The target is a 3-hydroxyacyl-ACP dehydratase of the FabZ family from Streptococcus mutans: MNDVRKKLKQRPPFLMVDRVIKADEDEVTCEKFVSENAAYLQGHFPEDPVFPGVLIIEFAAQSSMFLDFEKLGLEANNGYLANVEKFTFSELVRPGTILISRVHFKRVFGNFVITECEISDDQNNKVAKGILKFFIESKIN

The starting design is a 76-residue minibinder: GIEEAEEKLLKKAEESLDDDKLKQLKDFFDKNKKKDPETKMNALEKFIILLADDDMDDLYDAAEALIQAYEEEIKQ

A model of the two together, with the target as the first chain:
Amino acid sequence: MNDVRKKLKQRPPFLMVDRVIKADEDEVTCEKFVSENAAYLQGHFPEDPVFPGVLIIEFAAQSSMFLDFEKLGLEANNGYLANVEKFTFSELVRPGTILISRVHFKRVFGNFVITECEISDDQNNKVAKGILKFFIESKIN
Amino acid sequence: GIEEAEEKLLKKAEESLDDDKLKQLKDFFDKNKKKDPETKMNALEKFIILLADDDMDDLYDAAEALIQAYEEEIKQ
């Protein structure tokens, strides 16, 4: 919990990473519990709660920020989502699901980082996969 | 130099991009040809990252070489 808040600037209700399981220069694994009490599930959908696909993308994006950008040659201050490619969703996500993200570093290009993301649940079912590209803002001074 | 790196990038683009994307790249160079090297470099980074797919490594390599050529000119 504290390690997440030290690295990510997002806060509830837009903080999507509950725990970092593993983080090294090439790979990050994160976890999110999909709580039935989350406000966005009350509206999506009132009689059939489903965790929105766009929030799965946000979970993957926030997970990607735990890559070791210093070892990638970047003095990172902030990361901003620049592009979302080839995202596909293969399972609906219901309240009570534990989502597991696996983010693999692919490439640095200038100040941009490309990652490949795979999302599963705690039953090892595939939920989603795709490519994210980030602009990495340099530290000031 | 820059002209050689640009020609190499265009050659790689012809190998990997469809006609519409290749035209966009050529239009990008025409639009930016009179701008200073730092402006060209920053615009190129943003343009290529959005234009190219994640697996177009040869295209990214050629673009990086052009960025390096701009960096060398900026230092002069």
């Amino acid at each position: 919990m504290n390690d997440v808040r030290k690295k990510l600037k997002q806060r509830p209700p837009f903080l999507m990473v509950d725990r970092v399981i593993k983080a090294d220069e090439d790979e990050v694994t994160c976890e999110k519990f999909v709580s039935e009490n989350a406000a966005y599930l009350q509206g999506h959908f009132p009689e059939d709660p489903v965790f929105p696909g766009v929030l799965i993308i946000e979970f993957a994006a926030q997970s990607s920020m735990f890559l070791d950008f210093e070892k990638l040659g970047l003095e990172a201050n902030n990361g901003y989502l620049a592009n979302v490619e080839k995202f596909t969703f293969s399972e609906l996500v219901r309240p009570g699901t534990i989502l597991i993200s696996r983010v693999h570093f692919k490439r640095v290009f200038g100040n941009f980082v490309i990652t490949e993301c795979e999302i599963s649940d705690d039953q090892n079912n595939k939920v989603a996969k795709g490519i994210l590209k980030f602009f990495i803002e340099s530290k000031i001074n | 130099g820059i002209e050689e790196a640009e020609e190499k990038l265009l050659k790689k683009a012809e190998e990997s991009l469809d006609d519409d994307k290749l035209k966009q790249l050529k239009d990008f160079f025409d639009k930016n040809k009179k701008k200073d090297p730092e402006t060209k470099m920053n615009a190129l980074e943003k343009f290529i990252i959005l234009l190219a797919d994640d697996d177009m490594d040869d295209l990214y390599d050629a673009a990086e070489a052009l960025i390096q050529a701009y960096e060398e000119e900026i230092k002069q």

The site lies mostly on target strands, where hydrophobic Phe109, Phe112, Ile114 and Ile131 sit alongside Asn83, Glu85, Lys106, Arg107 and Lys133. Target loops add Lys86, Gly110 and Asn111. The binder meets this surface with helix 3, helix 4 and the loop between them. All structures and binding outcomes here are computed, with no measurements behind them. Each variant is built on the baseline, the best design so far, and compared with it.

We first evaluate p.Ile48Phe. This binder is predicted to bind more weakly than the starting design. Both side chains rest against target Phe109 from helix 3, so the contacts alone do not explain the loss. Ile48 stays.

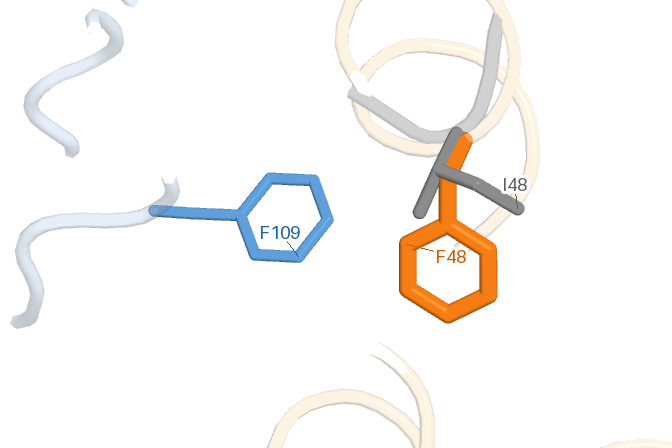
Binder mutation p.Ile48Phe beside target Phe109, with the old side chain gray, the new one orange and target residues blue. These views use one predicted model apiece and draw its polar contacts as dashes; some don't hold up in repeat predictions, and the text doesn't count them.

Taken on its own, p.Asp54Ala appears to favor binding in the model. The loop aspartate pairs with target Lys86 and Lys106 but sits close to the like-charged Glu85. Alanine gives up those salt bridges, keeps touching target Ile131 and makes a backbone hydrogen bond to Glu85. Meanwhile, binder Asp53 settles against Glu85 and binder Asp57 picks up Lys106. Relief of charge repulsion plausibly lets the loop seat better. This variant becomes the baseline.

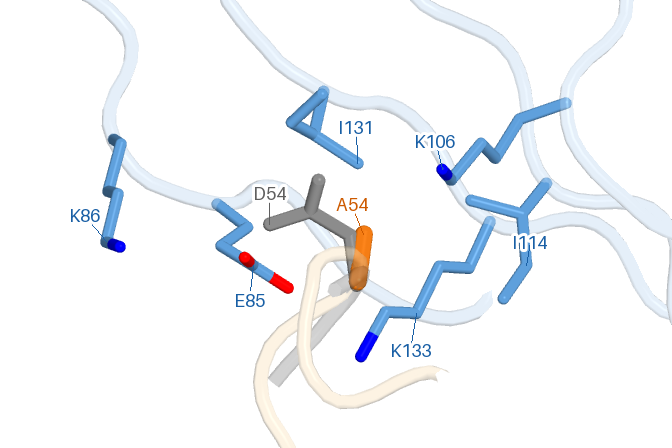
Mutation p.Asp54Ala among target Glu85, Lys86, Lys106 and Ile131.

The p.Ile49Leu + p.Ala63Trp variant is expected to bind the target far worse. In the baseline, binder Ile49 nestles among target Phe109, Phe112, Ile114 and Lys133, while binder Ala63 meets Phe109 from helix 4. The variant cannot be placed reliably and is dropped. Altered branching at 49 or the bulky tryptophan could each spoil the fit.

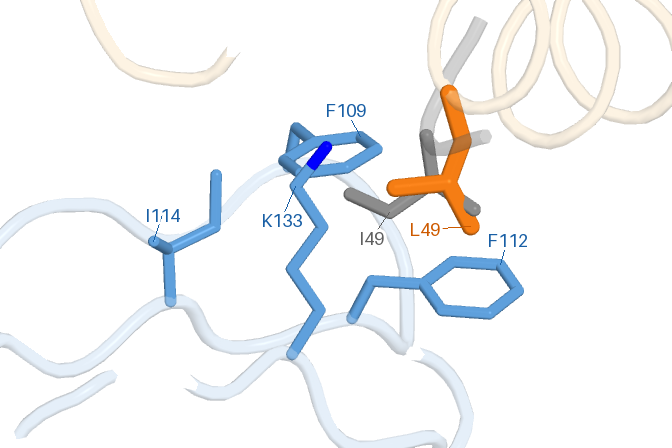
Mutation p.Ile49Leu with target Phe109, Phe112, Ile114 and Lys133.

Next we evaluate p.Glu45Gln + p.Ala54Pro. Its predicted binding is much weaker than the baseline's, and no dependable pose emerges. Binder Glu45 in the baseline touches target Gly110 and Phe112 and hydrogen-bonds to the Asn111 backbone. Proline restricts the backbone and lacks an amide hydrogen, so it might disrupt the loop's bond to target Glu85, though this pair does not isolate the cause. The baseline is unchanged.

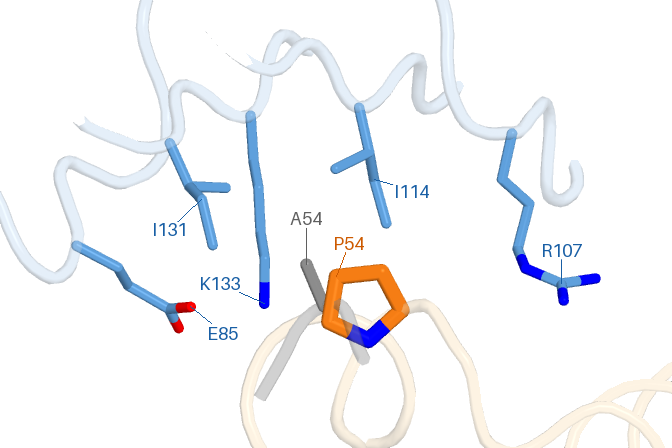
Mutation p.Ala54Pro near target Glu85, Ile131 and Lys133.

Taken together, p.Ile49Leu + p.Leu50Val + p.Ala52Ser + p.Ala63Arg appear to strongly disfavor binding in the model. Besides altering binder positions that face target Phe109, they change Leu50, which leans on target Asn83, and Ala52, whose backbone bonds to target Lys133. Without a trustworthy pose, the loss cannot be assigned to any one mutation. None is kept.

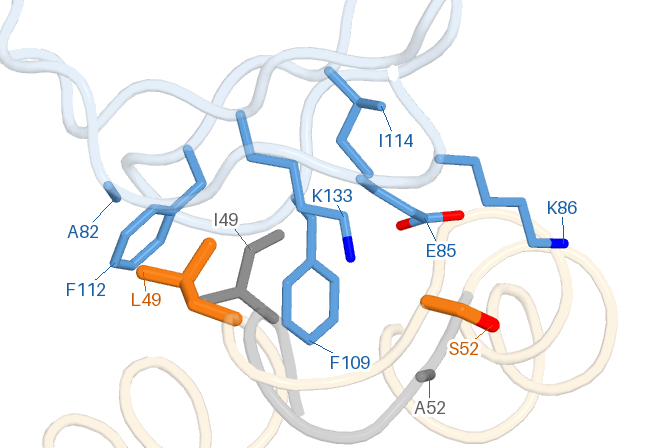
Mutations p.Ile49Leu + p.Ala52Ser, overlaid on the baseline pose, near target Glu85, Phe112 and Lys133.

The p.Asp53Gln + p.Tyr60Phe + p.Glu64Asp + p.Ile67Gly variant is computed to bind far worse. Its placement is uncertain, but the baseline shows what is at risk. Binder Tyr60 lies against target Arg107, Phe109 and Ile114 and hydrogen-bonds to Lys133, and phenylalanine lacks its hydroxyl. Glycine at 67 removes a side chain covering Phe109 and may loosen helix 4. Binder Asp53 and Glu64 pair with target Lys86 and Arg107, respectively. Any of these changes could matter, and the set is discarded.

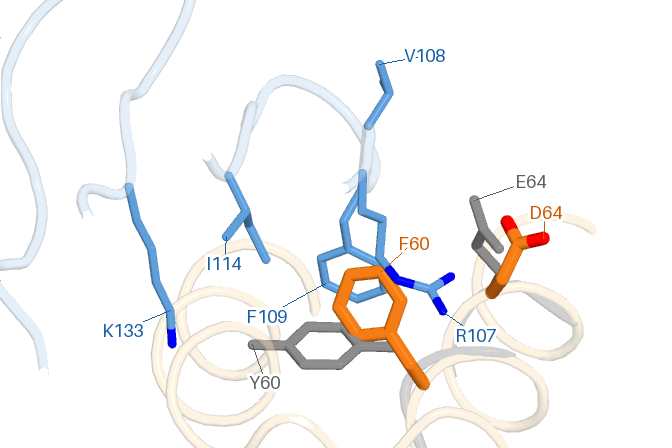
Mutations p.Tyr60Phe + p.Glu64Asp, overlaid on the baseline pose, near target Arg107, Phe109 and Lys133.

We now evaluate p.Asp57Leu. This binder is modelled as binding more weakly than the baseline. The helix 4 aspartate forms salt bridges with target Lys106 and Arg107, whereas leucine only grazes Arg107. This basic patch seems to want an acidic partner, and Asp57 stays.

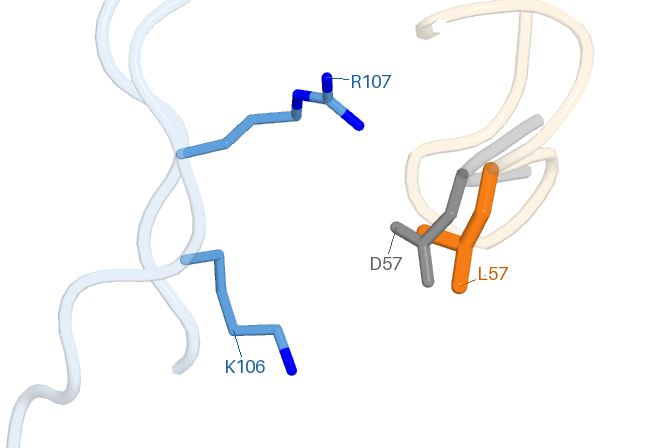
Mutation p.Asp57Leu facing target Lys106 and Arg107.

On its own, p.Ile67Leu appears to improve predicted binding. Both isomers contact target Phe109 from helix 4, so the contacts offer no clear reason. Leucine's greater helix propensity or a better fit against the ring may help. Leu67 joins the baseline.

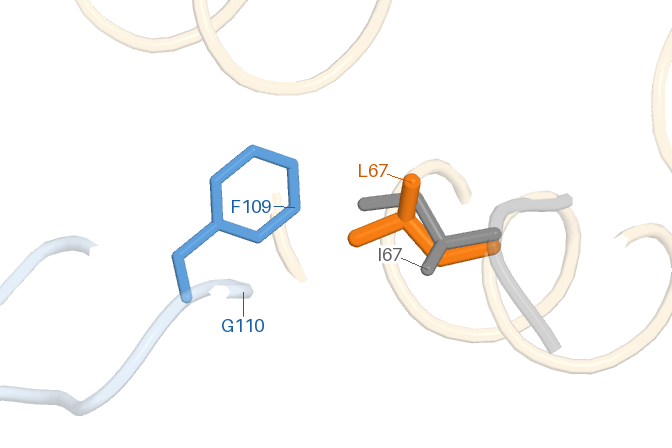
Mutation p.Ile67Leu beside target Phe109 and Gly110.

The p.Glu64Leu variant probably binds worse, according to the prediction. Glutamate on helix 4 pairs with target Arg107 and lies against Phe109. Leucine loses the salt bridge and hardly reaches the ring, so added hydrophobicity does not guarantee added packing. Which loss matters is unclear, and the mutation is not kept.

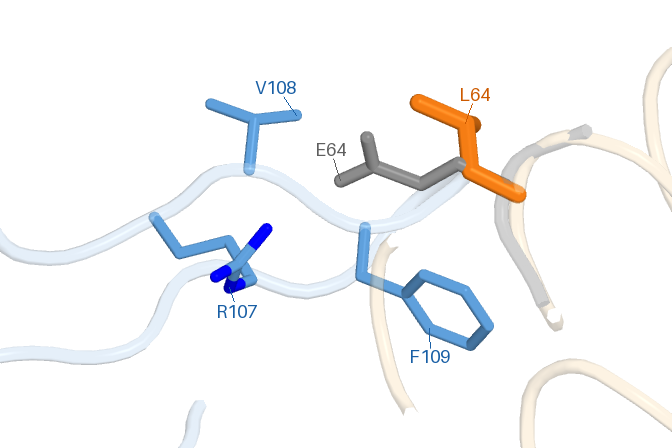
Mutation p.Glu64Leu with target Arg107, Val108 and Phe109.

We then evaluate p.Ile48Gln + p.Ile49Leu. This binder is predicted to bind much more weakly than the baseline, and it finds no reliable pose. Glutamine puts a polar group where binder Ile48 meets target Phe109. Every variant carrying Leu49 has fared badly, which suggests that isoleucine's shape matters there, although that mutation is never tested alone. Both isoleucines stay.

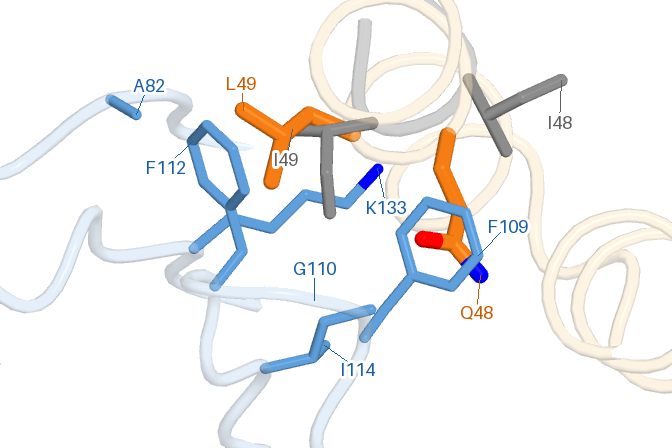
Mutations p.Ile48Gln + p.Ile49Leu, overlaid on the baseline pose, near target Phe109, Phe112 and Ile114.

As a pair, p.Ala54Asp + p.Glu64Asp appear to lower computed binding sharply. Binder Asp54 regains its bridges to target Lys86 and Lys106 and keeps the backbone bond, but again puts negative charge near Glu85. Binder Asp53 loses its packing on Glu85 and its bridge to Lys86, and binder Asp57 loses Lys106. Binder Asp64 keeps the glutamate's partners. The contacts point toward position 54, though the shorter side chain at 64 may contribute. Neither is carried forward.

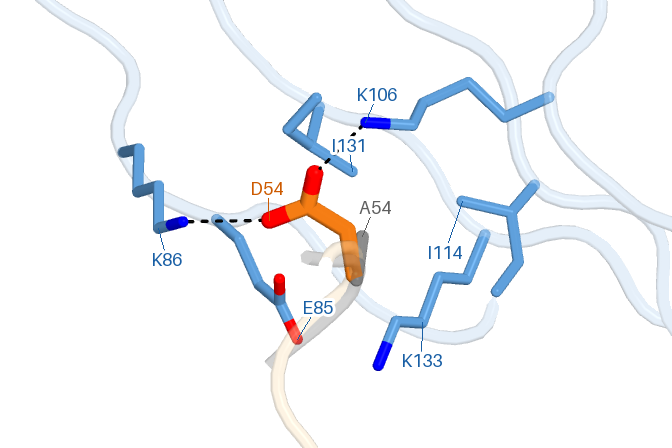
Mutation p.Ala54Asp among target Glu85, Lys86, Lys106 and Ile131.

The p.Asp53Pro variant is expected to bind about as well as the baseline. Proline only brushes target Glu85 and Lys133, and binder Lys46 loses its packing against target Phe112. Giving up the loop's salt bridge to target Lys86 may be offset by removing repulsion from Glu85. The baseline stays as it is.

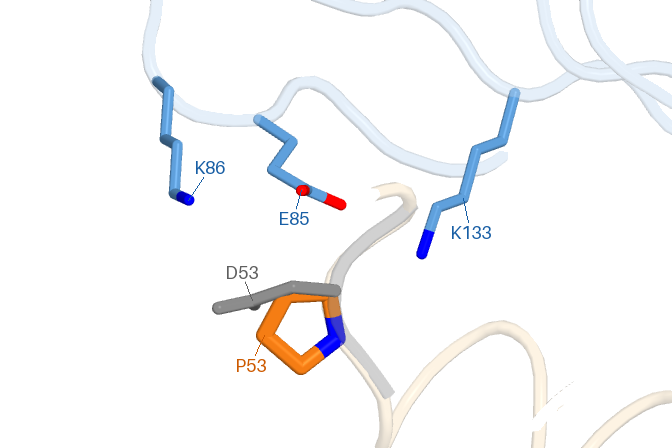
Mutation p.Asp53Pro near target Glu85, Lys86 and Lys133.

Next we evaluate p.Glu45Gln + p.Leu66Val. This binder is predicted to bind more strongly than the baseline. On helix 3, Gln45 keeps its contact with target Phe112 and its bond to the Asn111 backbone, loses another bond to Asn111, and shifts its packing from Gly110 to Phe109. Binder position 66 on helix 4 has no lasting target contact before or after. The credit cannot be divided, and both mutations are kept. Since Gln45 is tolerated here, Pro54 becomes the likelier cause of the earlier loss.

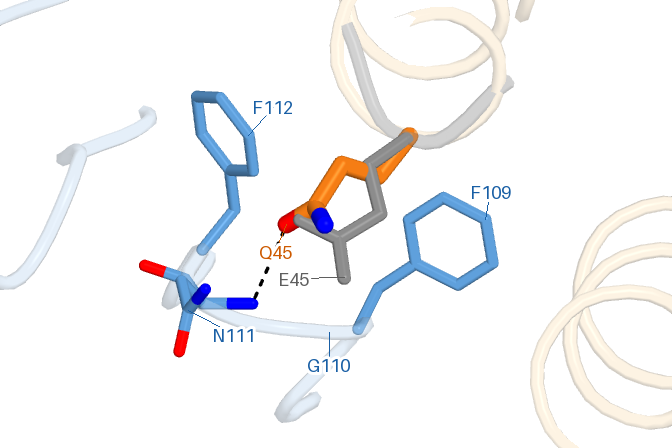
Mutation p.Glu45Gln with target Phe109, Gly110, Asn111 and Phe112.

Taken together, p.Asp36Ser + p.Leu50Asn + p.Asp53Pro + p.Glu64Ala appear to favor binding in the model. Binder Asn50 replaces packing against target Asn83 with a hydrogen bond, a sensible match for a polar partner. Binder Pro53 removes an acid beside target Glu85, though it was neutral alone. Binder Ala64 still touches target Phe109, and the glutamate it replaces has no salt bridge in this baseline. Binder loop position 36 makes no consistent target contact. All four enter the baseline, with their individual shares unknown.

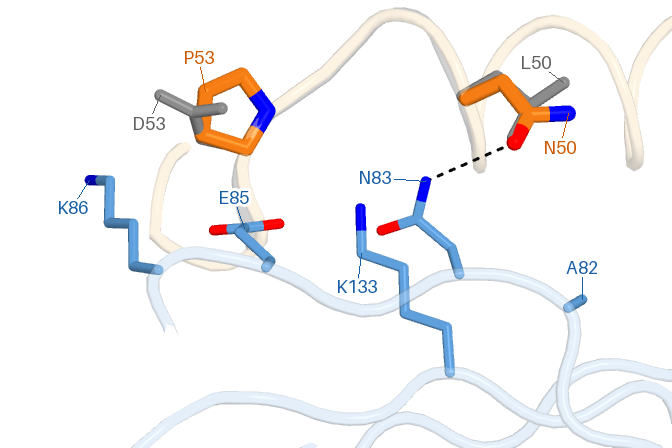
Mutations p.Leu50Asn + p.Asp53Pro near target Asn83, Glu85, Lys86 and Lys133.

The p.Lys46Val variant probably binds about equally, by the prediction. Valine on helix 3 sits against target Phe112, which lysine only skims, yet the added contact brings no evident gain. Lys46 stays.

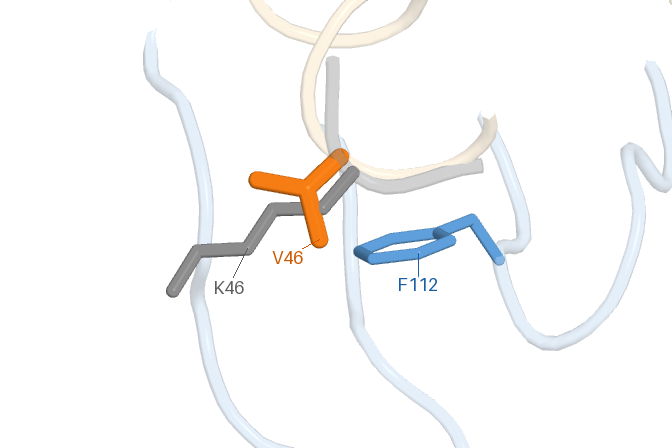
Mutation p.Lys46Val beside target Phe112.

We evaluate p.Asp55Glu + p.Asp57Gly. This binder is computed to bind far more weakly than the baseline and cannot be docked with confidence. Binder loop residue Asp55 scarcely reaches target Lys86, whereas binder Asp57 bridges target Lys106 and Arg107 and also makes a backbone hydrogen bond to Arg107. Replacing that acid with flexible glycine is the likelier cause, in line with the leucine result. Neither mutation is kept.

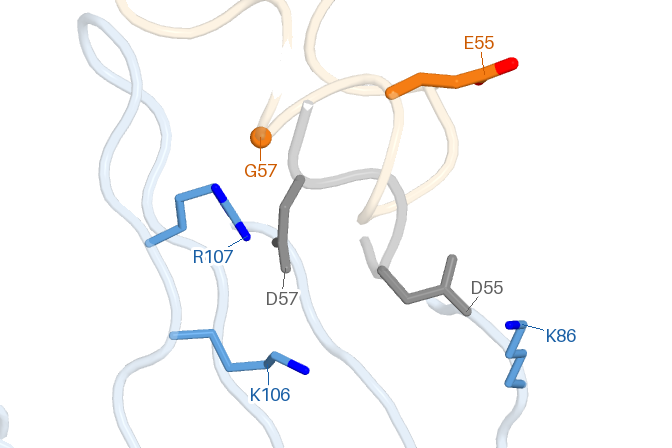
Mutations p.Asp55Glu + p.Asp57Gly with target Lys86, Lys106 and Arg107.

The best design carries p.Asp36Ser + p.Glu45Gln + p.Leu50Asn + p.Asp53Pro + p.Asp54Ala + p.Glu64Ala + p.Leu66Val + p.Ile67Leu. It has a confidently modelled interface and is predicted to bind far better than the start: GIEEAEEKLLKKAEESLDDDKLKQLKDFFDKNKKKSPETKMNALQKFIINLAPADMDDLYDAAAAVLQAYEEEIKQ

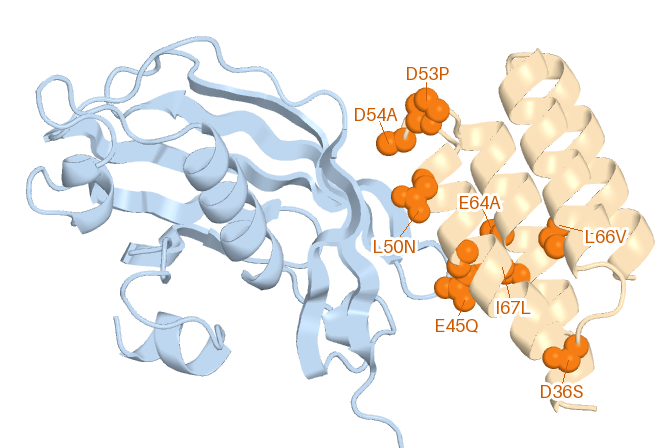
The final complex, with the target pale blue, the binder pale orange and side chains that differ from the start as orange spheres.

The predictions favor a binder that surrounds target Phe109 with well-fitted aliphatic side chains: Ile48, Ile49, Ala63, Ala64 and Leu67. Binder Ile49 and Tyr60 span the hydrophobic patch and hydrogen-bond to target Lys133. At the edges, the favored design offers the amides Gln45 and Asn50 to target Asn111 and Asn83. Acids suit binder positions 57 and 61, which face target Arg107, with Asp57 also reaching Lys106. The binder loop does best with a small, neutral Ala54 and backbone bonds to target Glu85 and Lys133.

The predictions disfavor an acid at binder position 54, loss of the acid at 57, phenylalanine at 48 and leucine at 64. Leucine at 49, proline at 54 and bulky residues at 63 also look risky, although that evidence comes only from combined mutations.